Substitutions in a nanobody directed at an elongation factor Tu-type domain

The target was a eukaryotic elongation factor Tu-type domain-containing protein, possibly a single domain of it: MAVFPCKLRILPEMIFNKRAPIVVGVRVEAGIVRVGTPICVPSRECVHLGRIFSIESNHKPVEEARTGMEVCIRIDPTDGETPKLYGRHFDLNDLLVSKISRESIDVMKEYFRSDLKKEDWKLMIELKESLDIS

The starting binder was a nanobody, numbered here sequentially along its chain: QVQLVESGGGLVQAEGSLRLSCLVSGDIGRYYVLGWYRQAPGKQREFVARISTDGSTDYADSVRGRFTISKDNSKKTLYLQMGSLQPEDTAVYYCRLTTSRSYWGQGTQVTVSS

The two are predicted to dock like this:
């Protein structure tokens, strides 16, 4: 599956729901966040939070948000996984990133190469190293 | 169309108690944070307490254990129960609603005499 690279910073005043679903305001620090993106926390042993169910900008649903935007995201847990909690498993000091994989990187190279800018590909390389992907 | 109206402020003796209310009107959506902030004369506005949609709360260290934030969804009202009040708690207290943007009330004065 295609996974667009993103790096998100939680906005301290925008912790709307701390438990499943996790609903927080974020600034997109780098890359592109899209509905469906799997999210993990590298600084917490890459704990998987779930998938982005929805993104809102100014109370309106959007399908994606790019670097510099501040949006509200809802992260739903994956079936069969224990839900994660803001404050217990991660907090505002942790960055959230796309949970990319070798498979997702290959899909992006093959089918979505022109959809990413140079800086997005640099982020992909950064995340590949952070997530210890061969 | 979102409006926030604070009430319950006043003059109280040190070690006394007050309960602040904030009536929230308008469509605030499914996910939000409600909070209290305060501003003393000559100081910047500071965080006091907040409560999220799911009922989870956060407090500034200076008020933890003395103040309790709560909400009543049926009355669309945010509360701040203030106990063990000290003169340094004297300030204008503001209600804040945060969604994808922030809304502020006009404030209510709390004065704690020694």
């Amino acid at each position: 599956m295609a996974v667009f690279p993103c790096k998100l910073r939680i906005l301290p005043e925008m912790i709307f729901n701390k438990r499943a679903p996790i609903v927080v305001g974020v600034r997109v620090e780098a890359g592109i966040v899209r509905v469906g993106t799997p999210i993990c926390v590298p600084s917490r042993e890459c704990v998987h939070l779930g998938r982005i169910f929805s993104i809102e900008s100014n109370h309106k649903p959007v399908e994606e948000a790019r670097t510099g935007m501040e949006v509200c995201i809802r992260i739903d847990p994956t079936d069969g996984e224990t839900p994660k909690l803001y404050g217990r498993h991660f907090d505002l000091n942790d960055l959230l990133v796309s949970k990319i994989s070798r498979e997702s990187i290959d899909v992006m190279k093959e089918y979505f190469r022109s959809d990413l800018k140079k800086e997005d590909w640099k982020l992909m390389i950064e995340l590949k190293e952070s997530l210890d992907i061969s | 169309q979102v409006q926030l109206v604070e009430s319950g402020g006043g003059l109280v003796q040190a070690e006394g108690s007050l309960r602040l209310s904030c009536l929230v009107s308008g469509d605030i959506g499914r996910y939000y944070v409600l909070g209290w902030y305060r501003q003393a004369p000559g100081k910047q506005r500071e965080f006091v307490a907040r409560i999220s949609t799911d009922g989870s709360t956060d407090y500034a260290d200076s008020v933890r254990g003395r103040f309790t934030i709560s909400k009543d969804n049926s009355k669309k009202t945010l509360y701040l129960q203030m106990g063990s009040l000290q003169p340094e708690d004297t300030a204008v207290y503001y209600c804040r609603l945060t969604t994808s943007r922030s809304y502020w009330g006009q404030g209510t004065q709390v004065t704690v005499s020694s």

The site comprised a target loop running from Leu11 to Pro21, the loop residue His59, and strands bearing Val23, Gly25, Glu56, Glu70, Val71, Cys72 and Arg74. The nanobody met it with its three complementarity-determining regions (CDRs). All structures and outcomes described here were computed, and none was measured in an assay. Each variant was made from, and compared with, the best design so far, termed the incumbent.

The first variant was Tyr31→Phe + Asp54→Ala + Ser56→Met. Tyr31 in CDR1 had rested against target Phe16, Asn17 and Val23. In CDR2, Asp54 had touched Asn17 and hydrogen-bonded to the Lys18 backbone, and Ser56 had lain against Lys18. The combination was predicted to be severely damaging. No reliable bound arrangement emerged, so although each substitution removed a polar group, the loss could not be traced to any one.

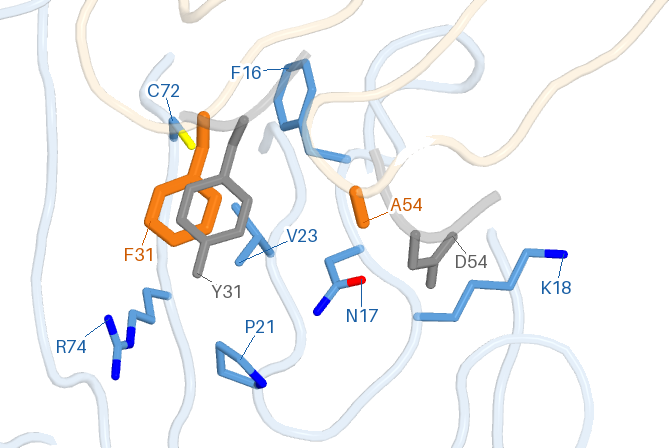
Tyr31→Phe and Asp54→Ala near target Phe16, Asn17, Lys18 and Val23, with old side chains in gray, new ones in orange and target residues in blue. The close-ups each come from a single predicted structure, whose polar contacts are dashed; a bond that most other predictions lack is treated as absent in the text.

Ser100→Met altered a CDR3 residue that had contacted target Asn58 and hydrogen-bonded to the His59 backbone. Predicted binding was much stronger, and the variant became the incumbent. The methionine lay among target Met14, Phe16, Gly25, Glu70, Val71 and Cys72. Burial of a long, flexible, nonpolar side chain in this largely hydrophobic patch probably outweighed the loss of the serine's bond and of another between binder Thr99 and His59.

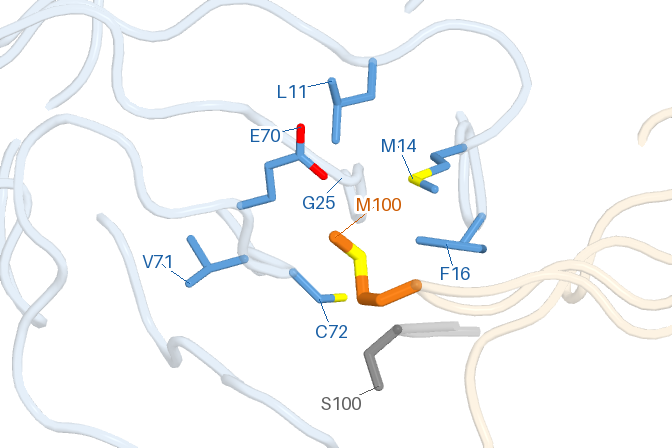
Ser100→Met with target Met14, Phe16, Gly25, Glu70, Val71 and Cys72.

In Asp54→Gln + Ser56→Asp + Thr98→Ile, the two CDR2 residues beside target Asn17 and Lys18 changed together with a CDR3 threonine that had only grazed Glu13, Met14 and Phe16. The set was predicted to be beneficial and was carried forward. Gln54 lay along Asn17 and Arg19, hydrogen-bonded to the backbone of Lys18 and Arg19, and also bonded to Arg19 through its own main chain. Asp56 formed a salt bridge with Arg19, while Ile98 remained marginal. Binder Ser52 and Thr53 lost their bonds to the backbone of target Ile15 and Phe16, respectively. Engagement of Arg19 plausibly explained the gain, though no substitution was tested alone.

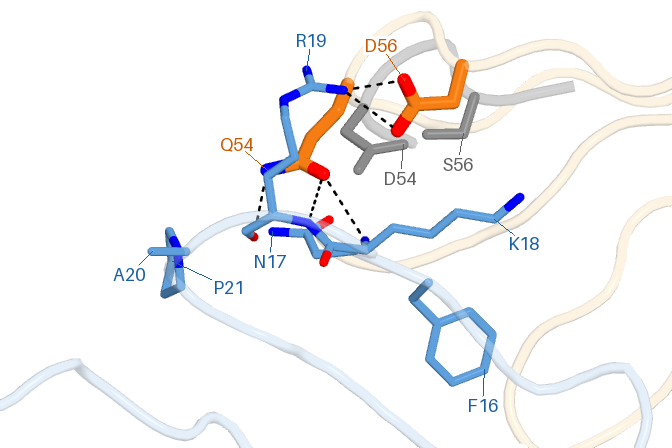
Asp54→Gln and Ser56→Asp beside target Asn17, Lys18 and Arg19.

Gln54→Glu replaced the amide bonded to the backbone of target Lys18 and Arg19 with a carboxylate of similar size. This was predicted to destabilize the complex greatly. Glu54 kept only a faint contact with Asn17. Glutamate cannot donate a hydrogen bond through its side chain, and its charge may have been unwelcome near binder Asp56 and Asp58, despite the basic target residues nearby.

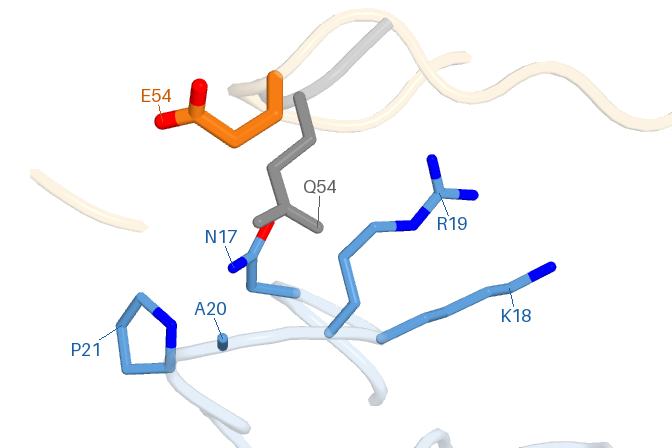
Gln54→Glu beside target Asn17, Lys18 and Arg19.

Binder Arg30 in CDR1, initially close to target Arg74, by now formed a salt bridge with Glu56. The substitution Arg30→Lys was predicted to be neutral, and the incumbent stood. Lysine scarcely reached Glu56, while binder Thr53 regained a bond to the Phe16 backbone. Either the salt bridge was worth little or the two changes offset each other.

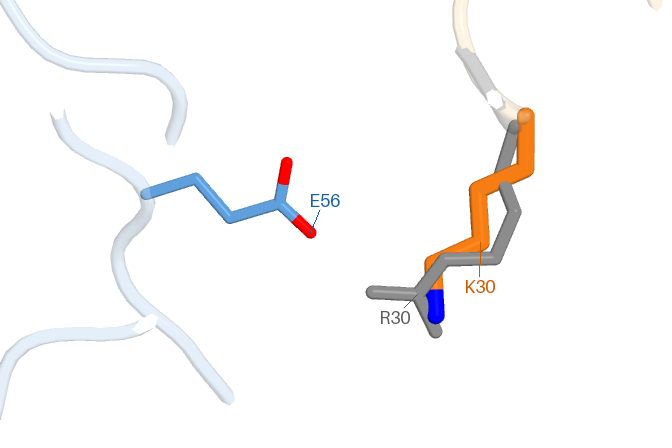
Arg30→Lys near target Glu56.

Tyr31→Gly + Asp56→Ile + Tyr103→Arg involved all three CDRs. Tyr31 had covered target Phe16 and Val23, Asp56 had paired with Arg19, and Tyr103 had brushed His59. Predicted binding was far weaker, and the complex could not be modelled with confidence. Removing an aromatic ring and a salt bridge together was a likely cause, but the individual effects were not separable.

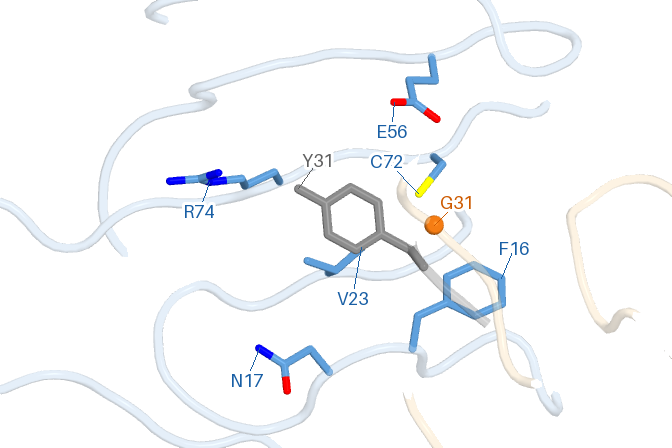
Tyr31→Gly with target Phe16, Asn17 and Val23.

Tyr32→Phe removed the hydroxyl from a CDR1 residue in slight contact with target Phe16. It was predicted to be tolerated, without gain, and was not retained. Phenylalanine was equally peripheral, suggesting that the hydroxyl contributed little.

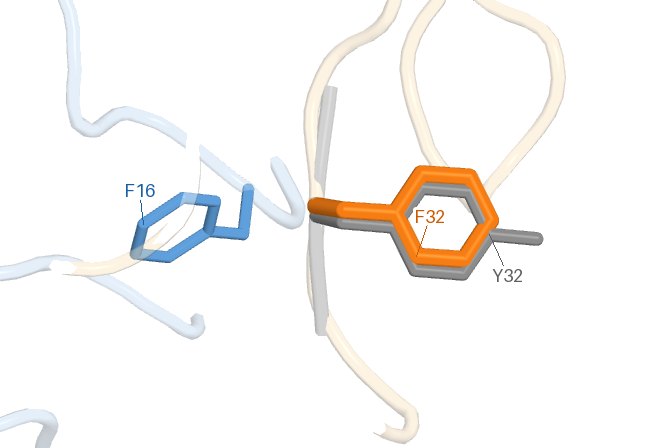
Tyr32→Phe near target Phe16.

Thr53→Ser removed a methyl group in CDR2, where the threonine only skimmed target Phe16 and Asn17. Predicted binding was essentially unchanged, leaving the incumbent in place. Serine made the same light contacts, so the methyl group appeared dispensable.

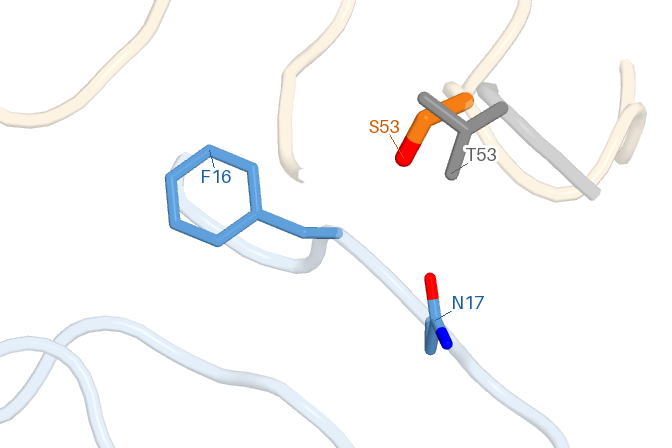
Thr53→Ser near target Phe16 and Asn17.

Ser52→Asn lengthened the adjacent residue, which at this stage hardly touched target Phe16. The substitution was predicted to stabilize the complex, and this variant became the incumbent. Asn52 settled against Phe16 and hydrogen-bonded to the backbone of Ile15 and Phe16, and the main-chain bond between binder Thr53 and Phe16 returned. An amide, which can both donate and accept hydrogen bonds, apparently reached backbone groups that the shorter serine no longer did.

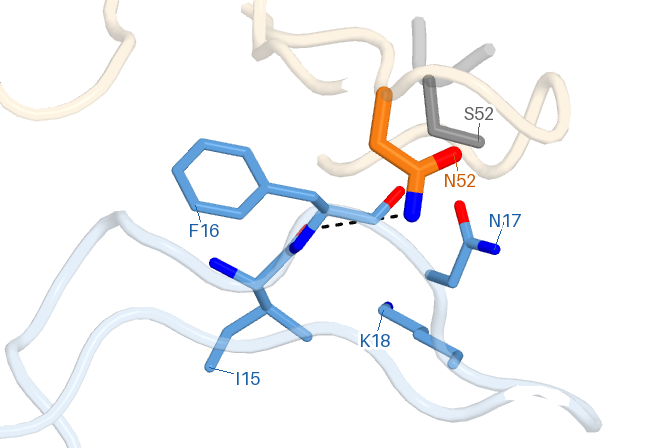
Ser52→Asn beside target Ile15, Phe16 and Asn17.

Gln54→Asp restored the starting residue in place of the glutamine that spanned target Asn17 to Arg19. The reversion was predicted to be deleterious. Asp54 held Asn17 and the Lys18 backbone but lost Arg19. Binder Asp56 switched its salt bridge from Arg19 to Lys18, and Asn52 lost its bond to the Phe16 backbone. Together with the glutamate result, this suggested that the position needed both the reach and the neutral amide of glutamine.

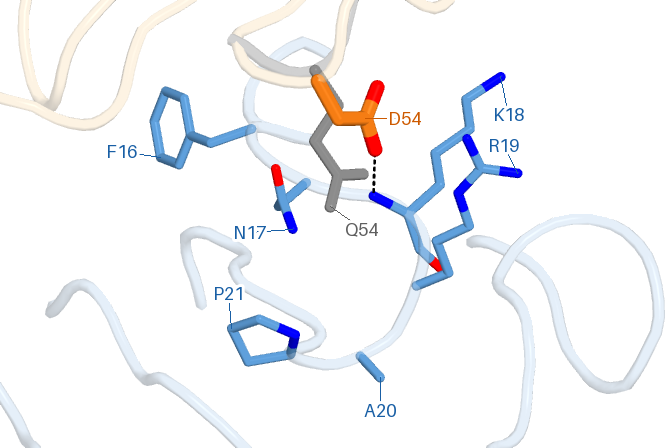
Gln54→Asp beside target Asn17, Lys18 and Arg19.

The variant Asn52→His + Arg96→Gln + Ile98→His followed. Asn52 had bonded to the backbone of target Ile15 and Phe16. In CDR3, Arg96 had formed a salt bridge with Glu13, and Ile98 had come to rest on Glu13 and Met14. The combination was predicted to be highly deleterious. His52 kept the Ile15 bond but leaned on Lys18 instead of Phe16, and binder Thr53 lost its main-chain bond. Gln96 made no persistent contact, and His98 touched only Glu13. The cost may have been shared among these losses.

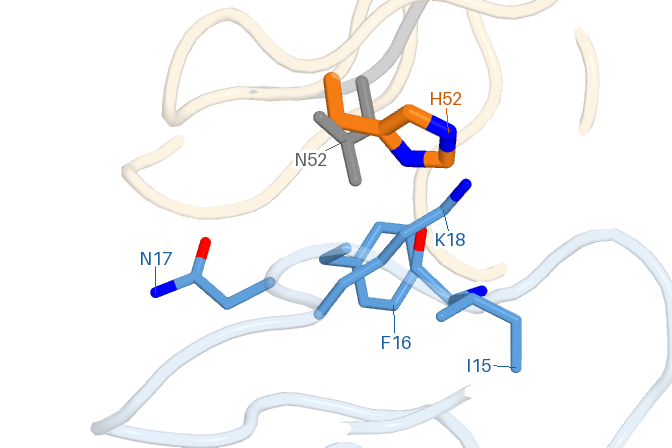
Asn52→His beside target Ile15, Phe16 and Lys18.

Asn52→Gly deleted the side chain that had engaged target Ile15 and Phe16. Predicted binding was weaker. Glycine had no lasting contact with the target, and the bond between binder Thr53 and Phe16 again disappeared. As that bond had also been missing with histidine, and with serine just before asparagine was introduced, Asn52 probably helped hold its neighbor in register.

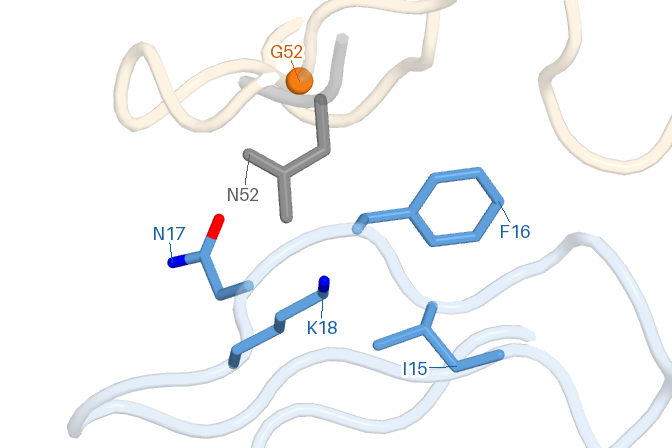
Asn52→Gly beside target Ile15 and Phe16.

Arg30→Leu exchanged the partner of target Glu56 for a nonpolar residue. The change was predicted to be neutral and was not kept. Leu30 did not engage the target, which implied that the salt bridge added little, as is common for ion pairs exposed to water.

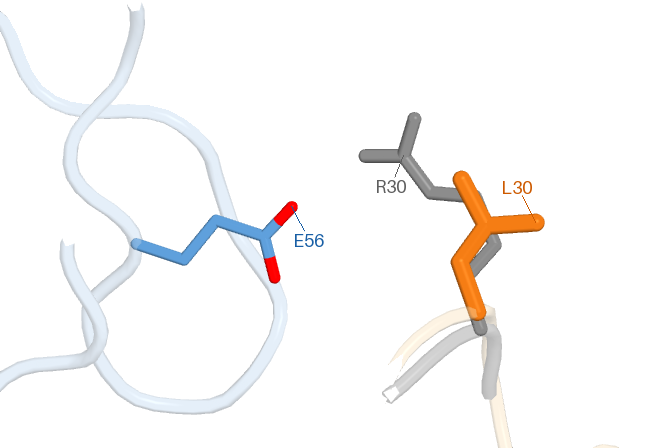
Arg30→Leu near target Glu56.

Arg96→Glu reversed the charge of the CDR3 residue paired with target Glu13. This was predicted to be damaging. Glu96 sat close to Glu13, so attraction had presumably given way to repulsion. Unlike the ion pair at position 30, this one appeared to matter.

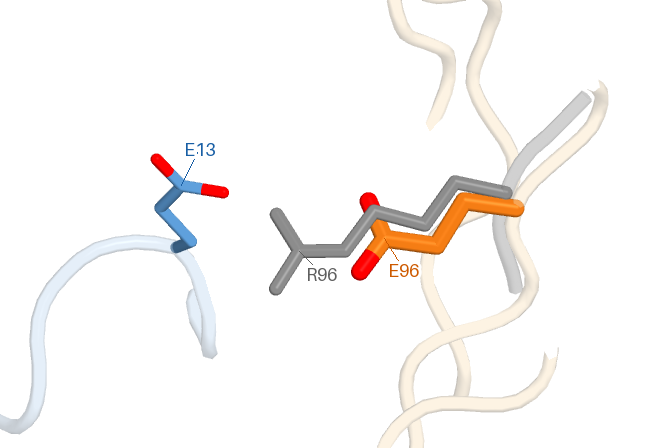
Arg96→Glu near target Glu13.

Arg30→Glu + Tyr32→Trp + Thr53→Ser changed the partner of target Glu56, a ring at the edge of Phe16, and the residue whose main chain bonded to Phe16. The set was predicted to be tolerated but offered no advantage over the incumbent. Glu30 made no stable contact, Trp32 stayed peripheral, and Ser53 preserved the main-chain bond, which requires no particular side chain. Elsewhere in the binder, Tyr31 gained a hydrogen bond to target Arg74 and Thr99 one to His59, while Met100 lost contact with Gly25, with no evident net effect.

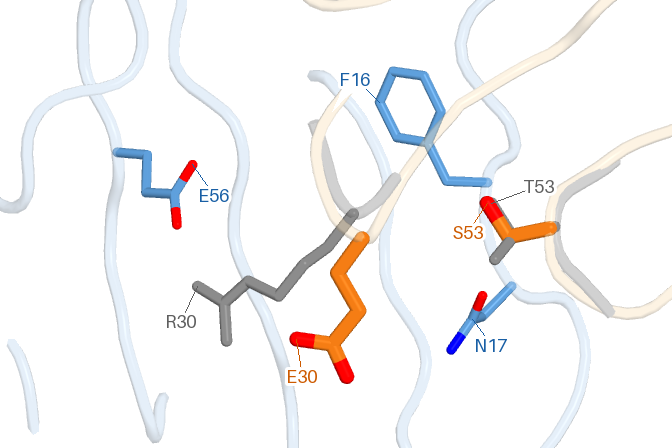
Thr53→Ser and Arg30→Glu with target Phe16, Asn17 and Glu56.

The best design overall carried Ser52→Asn + Asp54→Gln + Ser56→Asp + Thr98→Ile + Ser100→Met. Its interface was modelled with confidence, and its predicted binding was much stronger than that of the starting nanobody.

Its sequence was: QVQLVESGGGLVQAEGSLRLSCLVSGDIGRYYVLGWYRQAPGKQREFVARINTQGDTDYADSVRGRFTISKDNSKKTLYLQMGSLQPEDTAVYYCRLITMRSYWGQGTQVTVSS

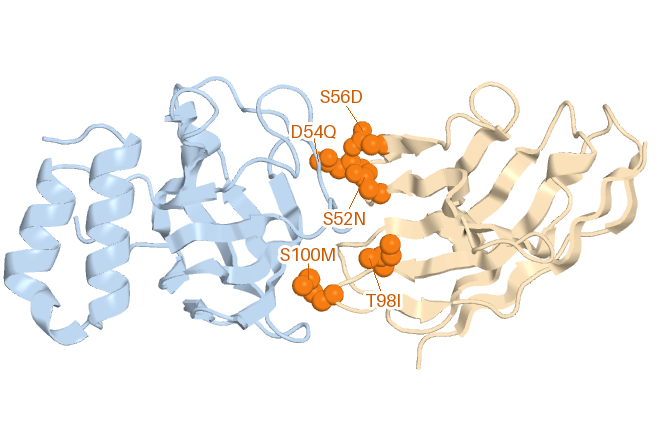
The final complex, with the target in pale blue, the binder in pale orange and side chains that differ from the start as orange spheres.

The predictions favored a binder that combined hydrophobic burial with hydrogen bonds to the backbone of the target loop. Methionine at binder position 100, against the patch around target Met14, Val71 and Cys72, gave the largest predicted gain from a single substitution. Neutral amides suited the loop, with asparagine at 52 for target Ile15 and Phe16, and glutamine at 54 for Lys18 and Arg19. A positive charge at 96 was favored opposite target Glu13, which binder Arg50 and the framework residue Tyr37 also engaged in the final model. Binder Tyr31 and Val33 covered Phe16, Asp56 and Asp58 paired with Arg19 and Lys18, and Ile98 lay on Glu13 and Met14, although none of these was tested in isolation.

Binder positions 30, 32 and 53 accepted every replacement tried, without predicted benefit. The predictions argued against acidic residues at 54 or 96 and against glycine at 52, and more tentatively against combinations that altered Tyr31 while making position 56 hydrophobic.